A patch of helices, strands and connecting loops, with charged side chains set among hydrophobic ones, is the surface this antibody Fv covers on DsrE, a putative sulfurtransferase from Pseudoalteromonas. All structures and outcomes here are a computer model's predictions, not measurements.

Target sequence: MANIIISYHASVTAHDSLQHLLRFTKSALALGHTVSGVFLYQDAVFHASNHFSLPSDELQVTDIWQSLADLGIKLTLCVTAAEKRGLDITSCEPFEVAGLAEFAMDASKADKWVQIK

Starting Fv: VH: QVQLVQSGAEVKKPGASVKVSCKASGYIFTKHKMNWMRQAPGQGLEWMGWITKIVDVATYADKFQGRVTFTLDTSISTAYMELSRLRSDDTAVYYCARMTAKLKRLWIDYWGQGTLVTVSS VL: DVVMTQSPLSLPVTLGQPASISCRSSQSLVDFFGDTLLHWYLQKPGQSPQLLIYLVSNRASGVPDRFSGSGSGTDFTLKISRVEAEDVGVYYCMQNLQQPYTFGQGTKLEIK

Predicted complex (target, then binder):
Amino acid sequence: MANIIISYHASVTAHDSLQHLLRFTKSALALGHTVSGVFLYQDAVFHASNHFSLPSDELQVTDIWQSLADLGIKLTLCVTAAEKRGLDITSCEPFEVAGLAEFAMDASKADKWVQIK
Amino acid sequence: QVQLVQSGAEVKKPGASVKVSCKASGYIFTKHKMNWMRQAPGQGLEWMGWITKIVDVATYADKFQGRVTFTLDTSISTAYMELSRLRSDDTAVYYCARMTAKLKRLWIDYWGQGTLVTVSS
Amino acid sequence: DVVMTQSPLSLPVTLGQPASISCRSSQSLVDFFGDTLLHWYLQKPGQSPQLLIYLVSNRASGVPDRFSGSGSGTDFTLKISRVEAEDVGVYYCMQNLQQPYTFGQGTKLEIK
């Protein structure tokens, strides 16, 4: 059974990619693997924004992230990517701010690193 | 007060199935994983897997894969464990046990009283 | 699978004397957050297991301070500073770092 870390690159409007992340995570857990963390990079850092609202009949992005955090999965976002995009990182719960060097360290401890674009 | 109350003892023949219930109270049922363990007479503890409503997933230890099914009924805060194709070495006390819901740090904290399942011809 | 090995398996103790139980894991139990996922349970005669110590050294609510846990990496110890009659039962260490979650074989503590 493997310890898996994920880098997630897809924007808040890329609902297919977020569904793929959720399905991948559920399948990994069902097979007895662990998912240690999800790191937001590039446009995915906007998933940590508290400035968007979705109709009730669309995918509830923040509920998905909260569910992953509730499972004990470390959620982080790239500080540089957030700053380049003007994202307010003073309140980004359930995400924590991290750097690429920190993610690289985390990935080196995992058995598998999976990118989801 | 967290409580896990399990169904009563069962006697089954080899080849049958058993379904054990575990009614939870005193916490938000849907925010926690529920584990199942068993303990054969005079033996140690064996983890069987867990189920959660958080992302609607169950996982099973390889030893039980294909014979055990976990389900949840959130309307009555009850977890179920069904074990099929019973053998005499499935005779054990079966326990449900709650996983904590603390962010980033999870462990098993509360156990049900146990359900004795006896498999005999 | 992570193998958890306890010693001794049988521990007769005189009332009022200290007791010590060792648990060794086949691999490090340190998780991604730097926590060590090693826990201790007590199963008193005729009862279900109850949480005693979580994350190596933290006593669960209602557990007397005569119980203490220590250790790191792969080697862990549960100590009882002065054994009382109510401490009789089987002690299990348990890891939940990797599935399947695994228990030690148990240490049966008895009063001489």

Antibody residues are marked VH or VL and numbered sequentially along each chain, without an antibody numbering scheme. Each mutant is made from the baseline, the best design so far, and compared with it.

What does VH V55W do in CDR-H2? It makes the Fv less likely to bind, by the model, and the baseline stays. The valine rests against L22, K26 and L71 of the target, and its backbone hydrogen-bonds to K26. With tryptophan there is no reliable predicted pose to inspect, but a plausible reading is that the large indole ring does not fit against these helical residues.

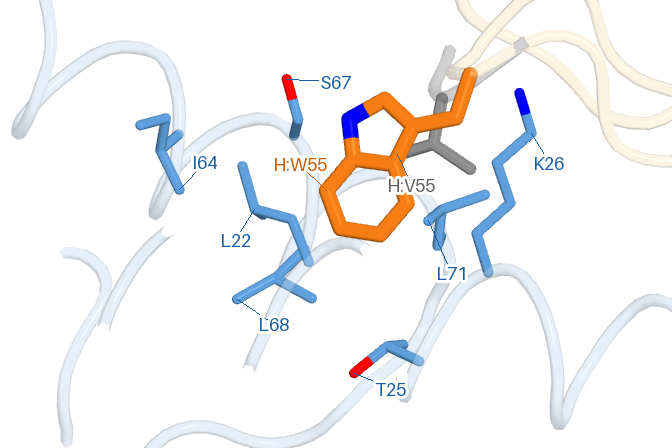
VH V55W is shown near target L22, K26 and L71, with the old side chain gray, the new one orange and the target's residues blue. Dashes in these pictures mark polar contacts in a single prediction; only those that persist from model to model count as bonds in the text.

How does VH K31L, in CDR-H1, fare? The model rates this mutant far less likely to bind, so it is set aside. The lysine forms a salt bridge with target D70, which leucine cannot make, and the mutant has no dependable placement on the target. Putting a hydrophobic group beside a carboxylate may be costly, though this result cannot separate the loss of lysine from the arrival of leucine.

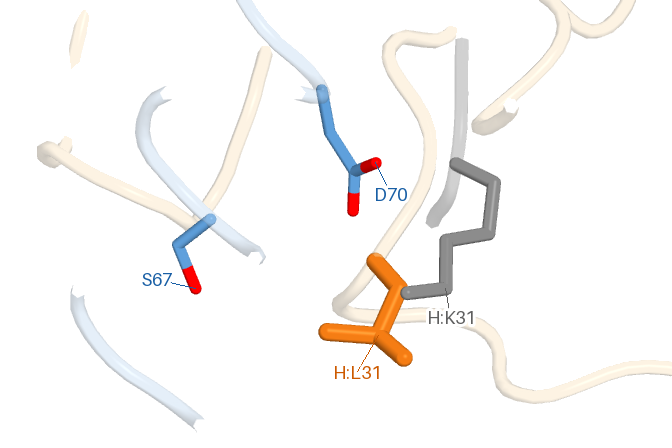
VH K31L is shown beside target S67 and D70.

What follows from VH K104G in CDR-H3? Binding becomes more likely, by the model, and this mutant is the new baseline. The lysine pairs with target E96, whereas glycine only grazes A69, G72, I73 and K74. Elsewhere, VH A101 now meets target D70, and VH L103 reaches target E93 and P94. Removing the long side chain may let the loop settle more comfortably.

The hydrogen bonds from VH V55 to target K26 and from VH T59 to target A30 disappear, as does the salt bridge between VH K31 and target D70. That bridge therefore seems dispensable, at least in this arrangement.

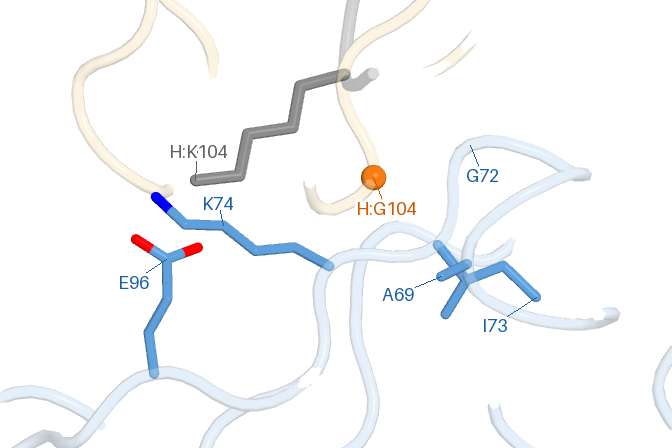
VH K104G is shown with target A69, G72, I73, K74 and E96.

And VH R105Q, at the next position in the loop? This mutant is predicted to be far less likely to bind, and arginine stays. The arginine lies against target K74, despite their shared positive charge, and forms a salt bridge with target E96. With glutamine, the model cannot place the Fv with confidence. The acid probably offsets the repulsion between the basic groups, and a shorter, neutral amide cannot supply that charge pairing.

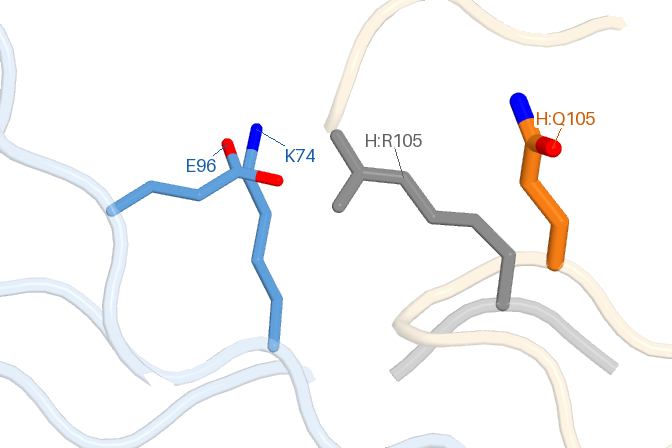
VH R105Q is shown next to target K74 and E96.

What happens with VL F33T/Q99E, in CDR-L1 and CDR-L3? Together they make binding more likely in the model, and both enter the baseline. VL F33 lies against target S36, G37 and K74. Threonine keeps the K74 contact and adds a hydrogen bond to it, a natural role for a hydroxyl near a lysine. VL Q99 has no consistent partner, and glutamate there only brushes target M1. The contacts point toward the threonine, but neither substitution is tested alone, so the credit belongs to the pair.

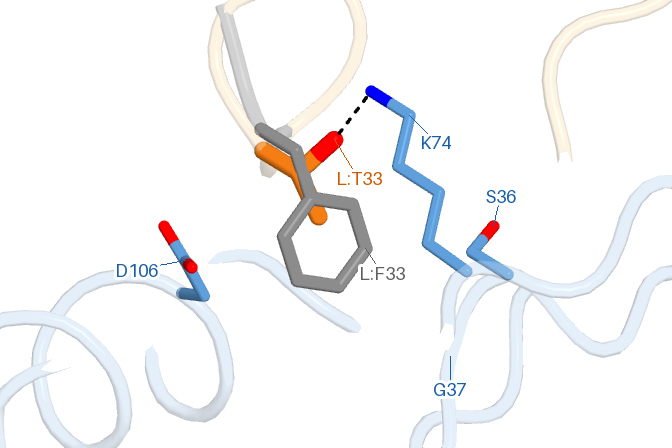
VL F33T is shown with target S36, G37, K74 and D106.

How does VH I54Y/VL D35N, in CDR-H2 and CDR-L1, compare? By the model it is much less likely to bind, and neither substitution is kept. VH I54 nestles against target S67, D70 and L71, while VL D35 touches target K74 and forms a salt bridge with it. The mutant yields no trustworthy pose. Tyrosine may crowd the helix, and asparagine gives up the negative charge, so either or both could be responsible.

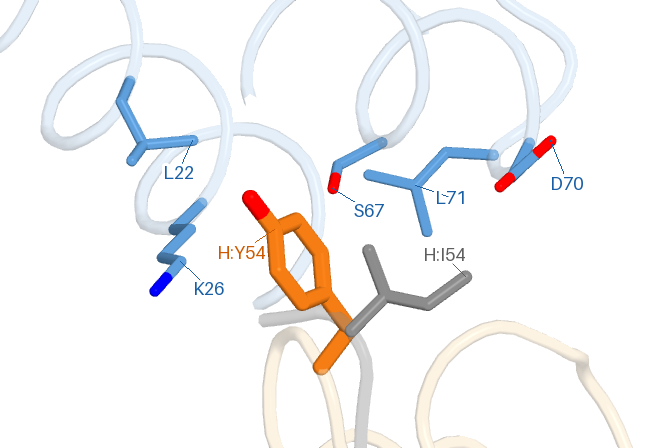
VH I54Y is shown near target S67, D70 and L71.

What comes of VH R105A/VL F32W, in CDR-H3 and CDR-L1? The predicted likelihood of binding falls sharply, leaving the baseline as it is. Alanine loses the bridge to target E96 and scarcely reaches K74. The tryptophan keeps the phenylalanine's contacts with target I5, S36 and D106, adds G37, K74 and T76, and hydrogen-bonds to the S36 backbone. A wider contact area evidently does not ensure a better prediction. Given VH R105Q, the missing arginine is a likely cause, although the tryptophan's own effect is unknown.

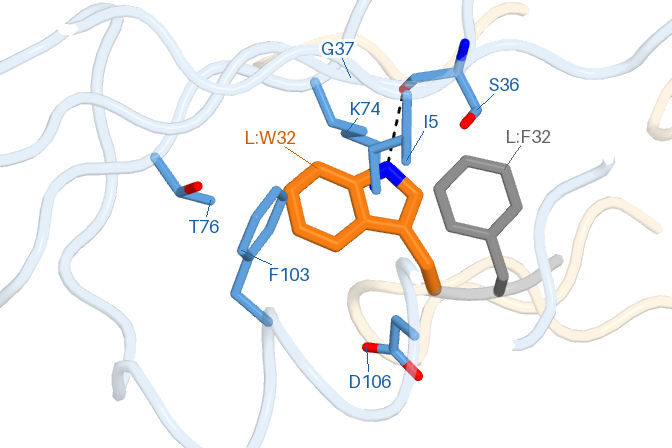
VL F32W is shown among target I5, S36, G37, K74, T76 and D106.

Where does VH R105K leave the design? It is far less likely to bind, according to the model, and the substitution is dropped. Lysine keeps the positive charge but holds no lasting contact with the target, where arginine engages K74 and E96. VH L103 also comes away from target E93 and P94. Charge alone thus appears insufficient: arginine's longer reach and broad, flat guanidinium group may help position this part of the loop.

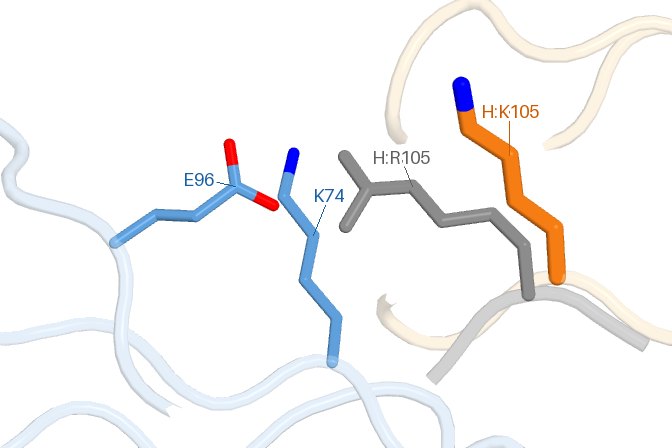
VH R105K is shown beside target K74 and E96.

What does VH R105Q do now that the baseline carries VL F33T/Q99E? Once again the model finds binding far less likely, and the baseline holds. The arginine's contacts with target K74 and E96 give way to a complex too uncertain to interpret. The light-chain substitutions apparently cannot compensate for this loss.

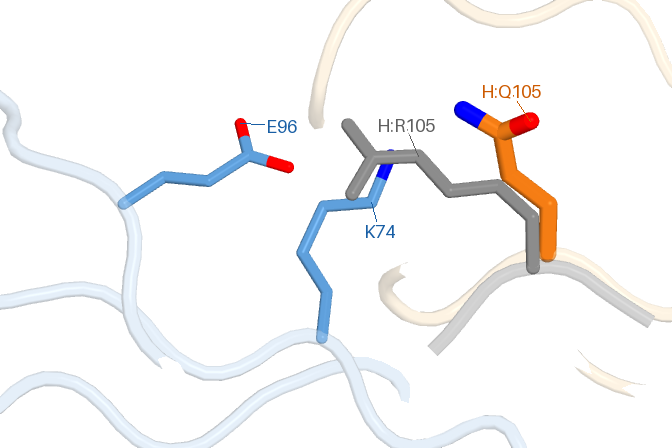
VH R105Q is drawn with target K74 and E96.

How does CDR-L1 respond to VL F32V? The mutant is more likely to bind, by the model, and becomes the baseline. Phenylalanine lies across target I5, S36 and D106, while valine leans on K109 instead. The contacts alone do not explain the gain. A smaller, branched side chain may simply be easier to accommodate here than an aromatic ring.

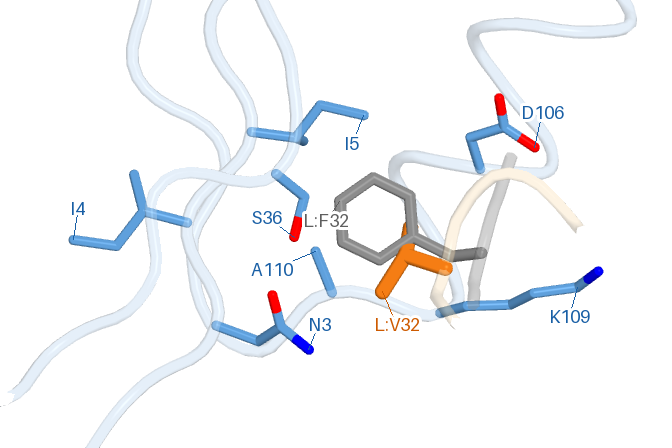
VL F32V is shown near target I5, S36, D106 and K109.

What about VL V32I at the same position? Predicted binding is about as likely as before, so the baseline keeps valine. Isoleucine retains the contact with target K109 and also reaches I5, S36 and A110. The position seems to accept either branched aliphatic residue, with no clear reward for the extra contacts.

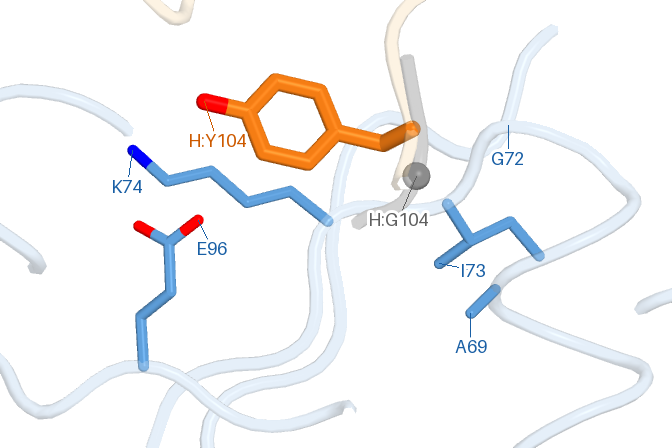
VH G104Y is shown with target A69, G72, I73, K74 and E96.

That isoleucine mutant is told ahead of its turn: VH G104Y and VH V55T/R105L precede it, and each is compared with the same baseline. What, then, does VH G104Y do in CDR-H3? The model makes it far less likely to bind, and glycine stays. Tyrosine presses on target G72, I73 and K74, which glycine only skims, but VH L103 loses target E93 and P94, and VH V55 loses target K26. As with lysine here, a large side chain seems to hold the loop away from its favored position.

What is the effect of VH V55T/R105L, in CDR-H2 and CDR-H3? Binding is much less likely in the prediction, and both substitutions are discarded. In the baseline, VH V55 touches target K26 and L71 while VH R105 bridges to target E96; the mutant has no reliable pose. Threonine puts a hydroxyl into a largely nonpolar contact, and leucine cannot form a salt bridge. The other arginine mutants suggest that its loss could suffice, leaving the threonine's effect unresolved.

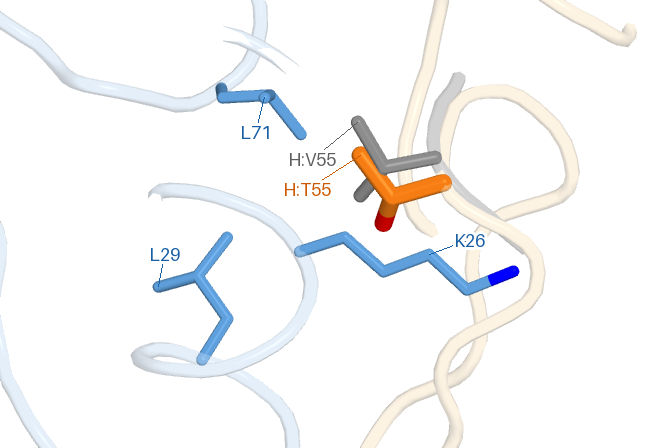
VH V55T is laid onto the earlier design's pose, near target K26, L29 and L71.



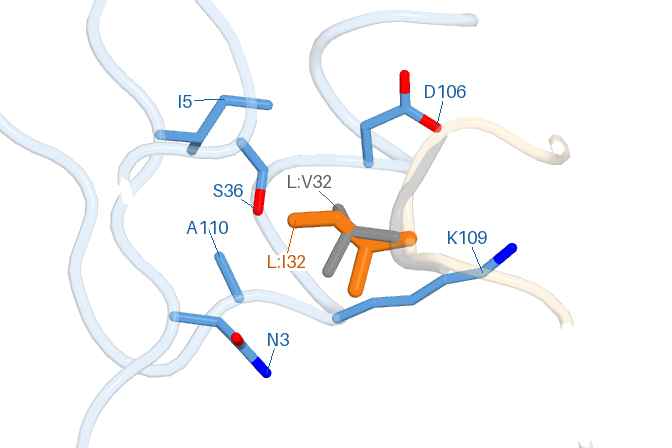
VL V32I is shown with target I5, S36, K109 and A110.

How does VH L103Y fare in CDR-H3? By the model it is less likely to bind, so leucine remains. Leucine lies against target E93, P94 and E96. Tyrosine gains a hydrogen bond to E93 and still touches E96, but leaves P94. Meanwhile VH R105 loses its contacts with target K74 and E96, and VL T33 loses its hydrogen bond to target K74. The larger ring appears to gain a local interaction at its neighbors' expense.

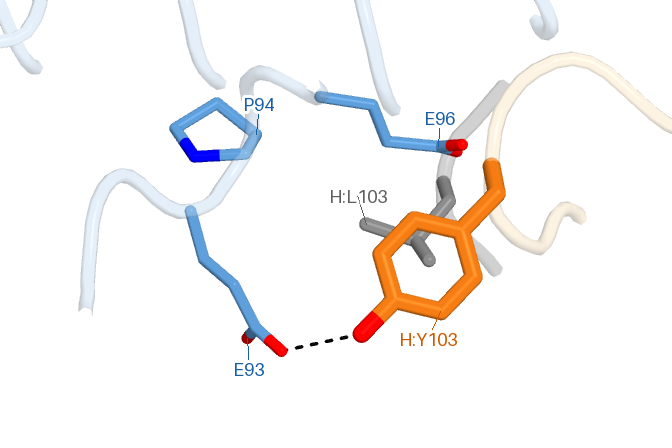
VH L103Y is shown beside target E93, P94 and E96.

The best design overall carries VH K104G and VL F32V/F33T/Q99E. The model rates it far more likely to bind than the starting Fv and is confident of its interface.

Final Fv: VH: QVQLVQSGAEVKKPGASVKVSCKASGYIFTKHKMNWMRQAPGQGLEWMGWITKIVDVATYADKFQGRVTFTLDTSISTAYMELSRLRSDDTAVYYCARMTAKLGRLWIDYWGQGTLVTVSS VL: DVVMTQSPLSLPVTLGQPASISCRSSQSLVDVTGDTLLHWYLQKPGQSPQLLIYLVSNRASGVPDRFSGSGSGTDFTLKISRVEAEDVGVYYCMQNLQEPYTFGQGTKLEIK

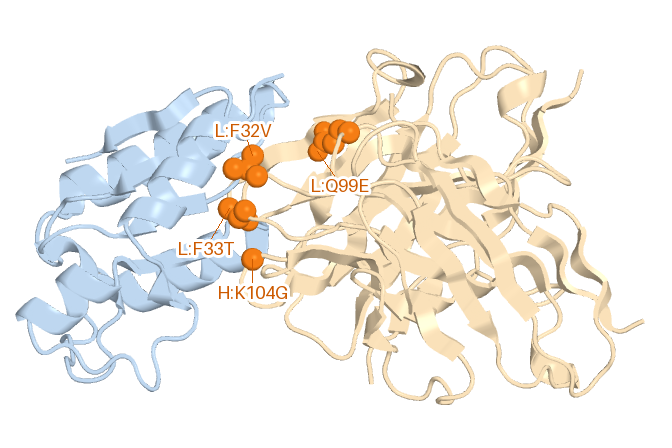
The whole final complex is shown with the target pale blue, the Fv pale orange and the side chains that differ from the start as orange spheres.

The predictions favor a binder organized around target K74 and E96. Arginine at VH 105 engages both, while VL D31 and D35 offer K74 negative charges and VL T33 offers it a hydrogen bond. CDR-H3 does best with glycine at VH 104 and leucine at VH 103, against target E93, P94 and E96. Compact hydrophobic residues, VH I54, V55 and V57, cover the target's helices, and VL 32 suits valine or isoleucine beside target K109. The predictions argue against replacing VH R105, even with lysine, against leucine at VH 31, and against large aromatic side chains at VH 55, 103 or 104.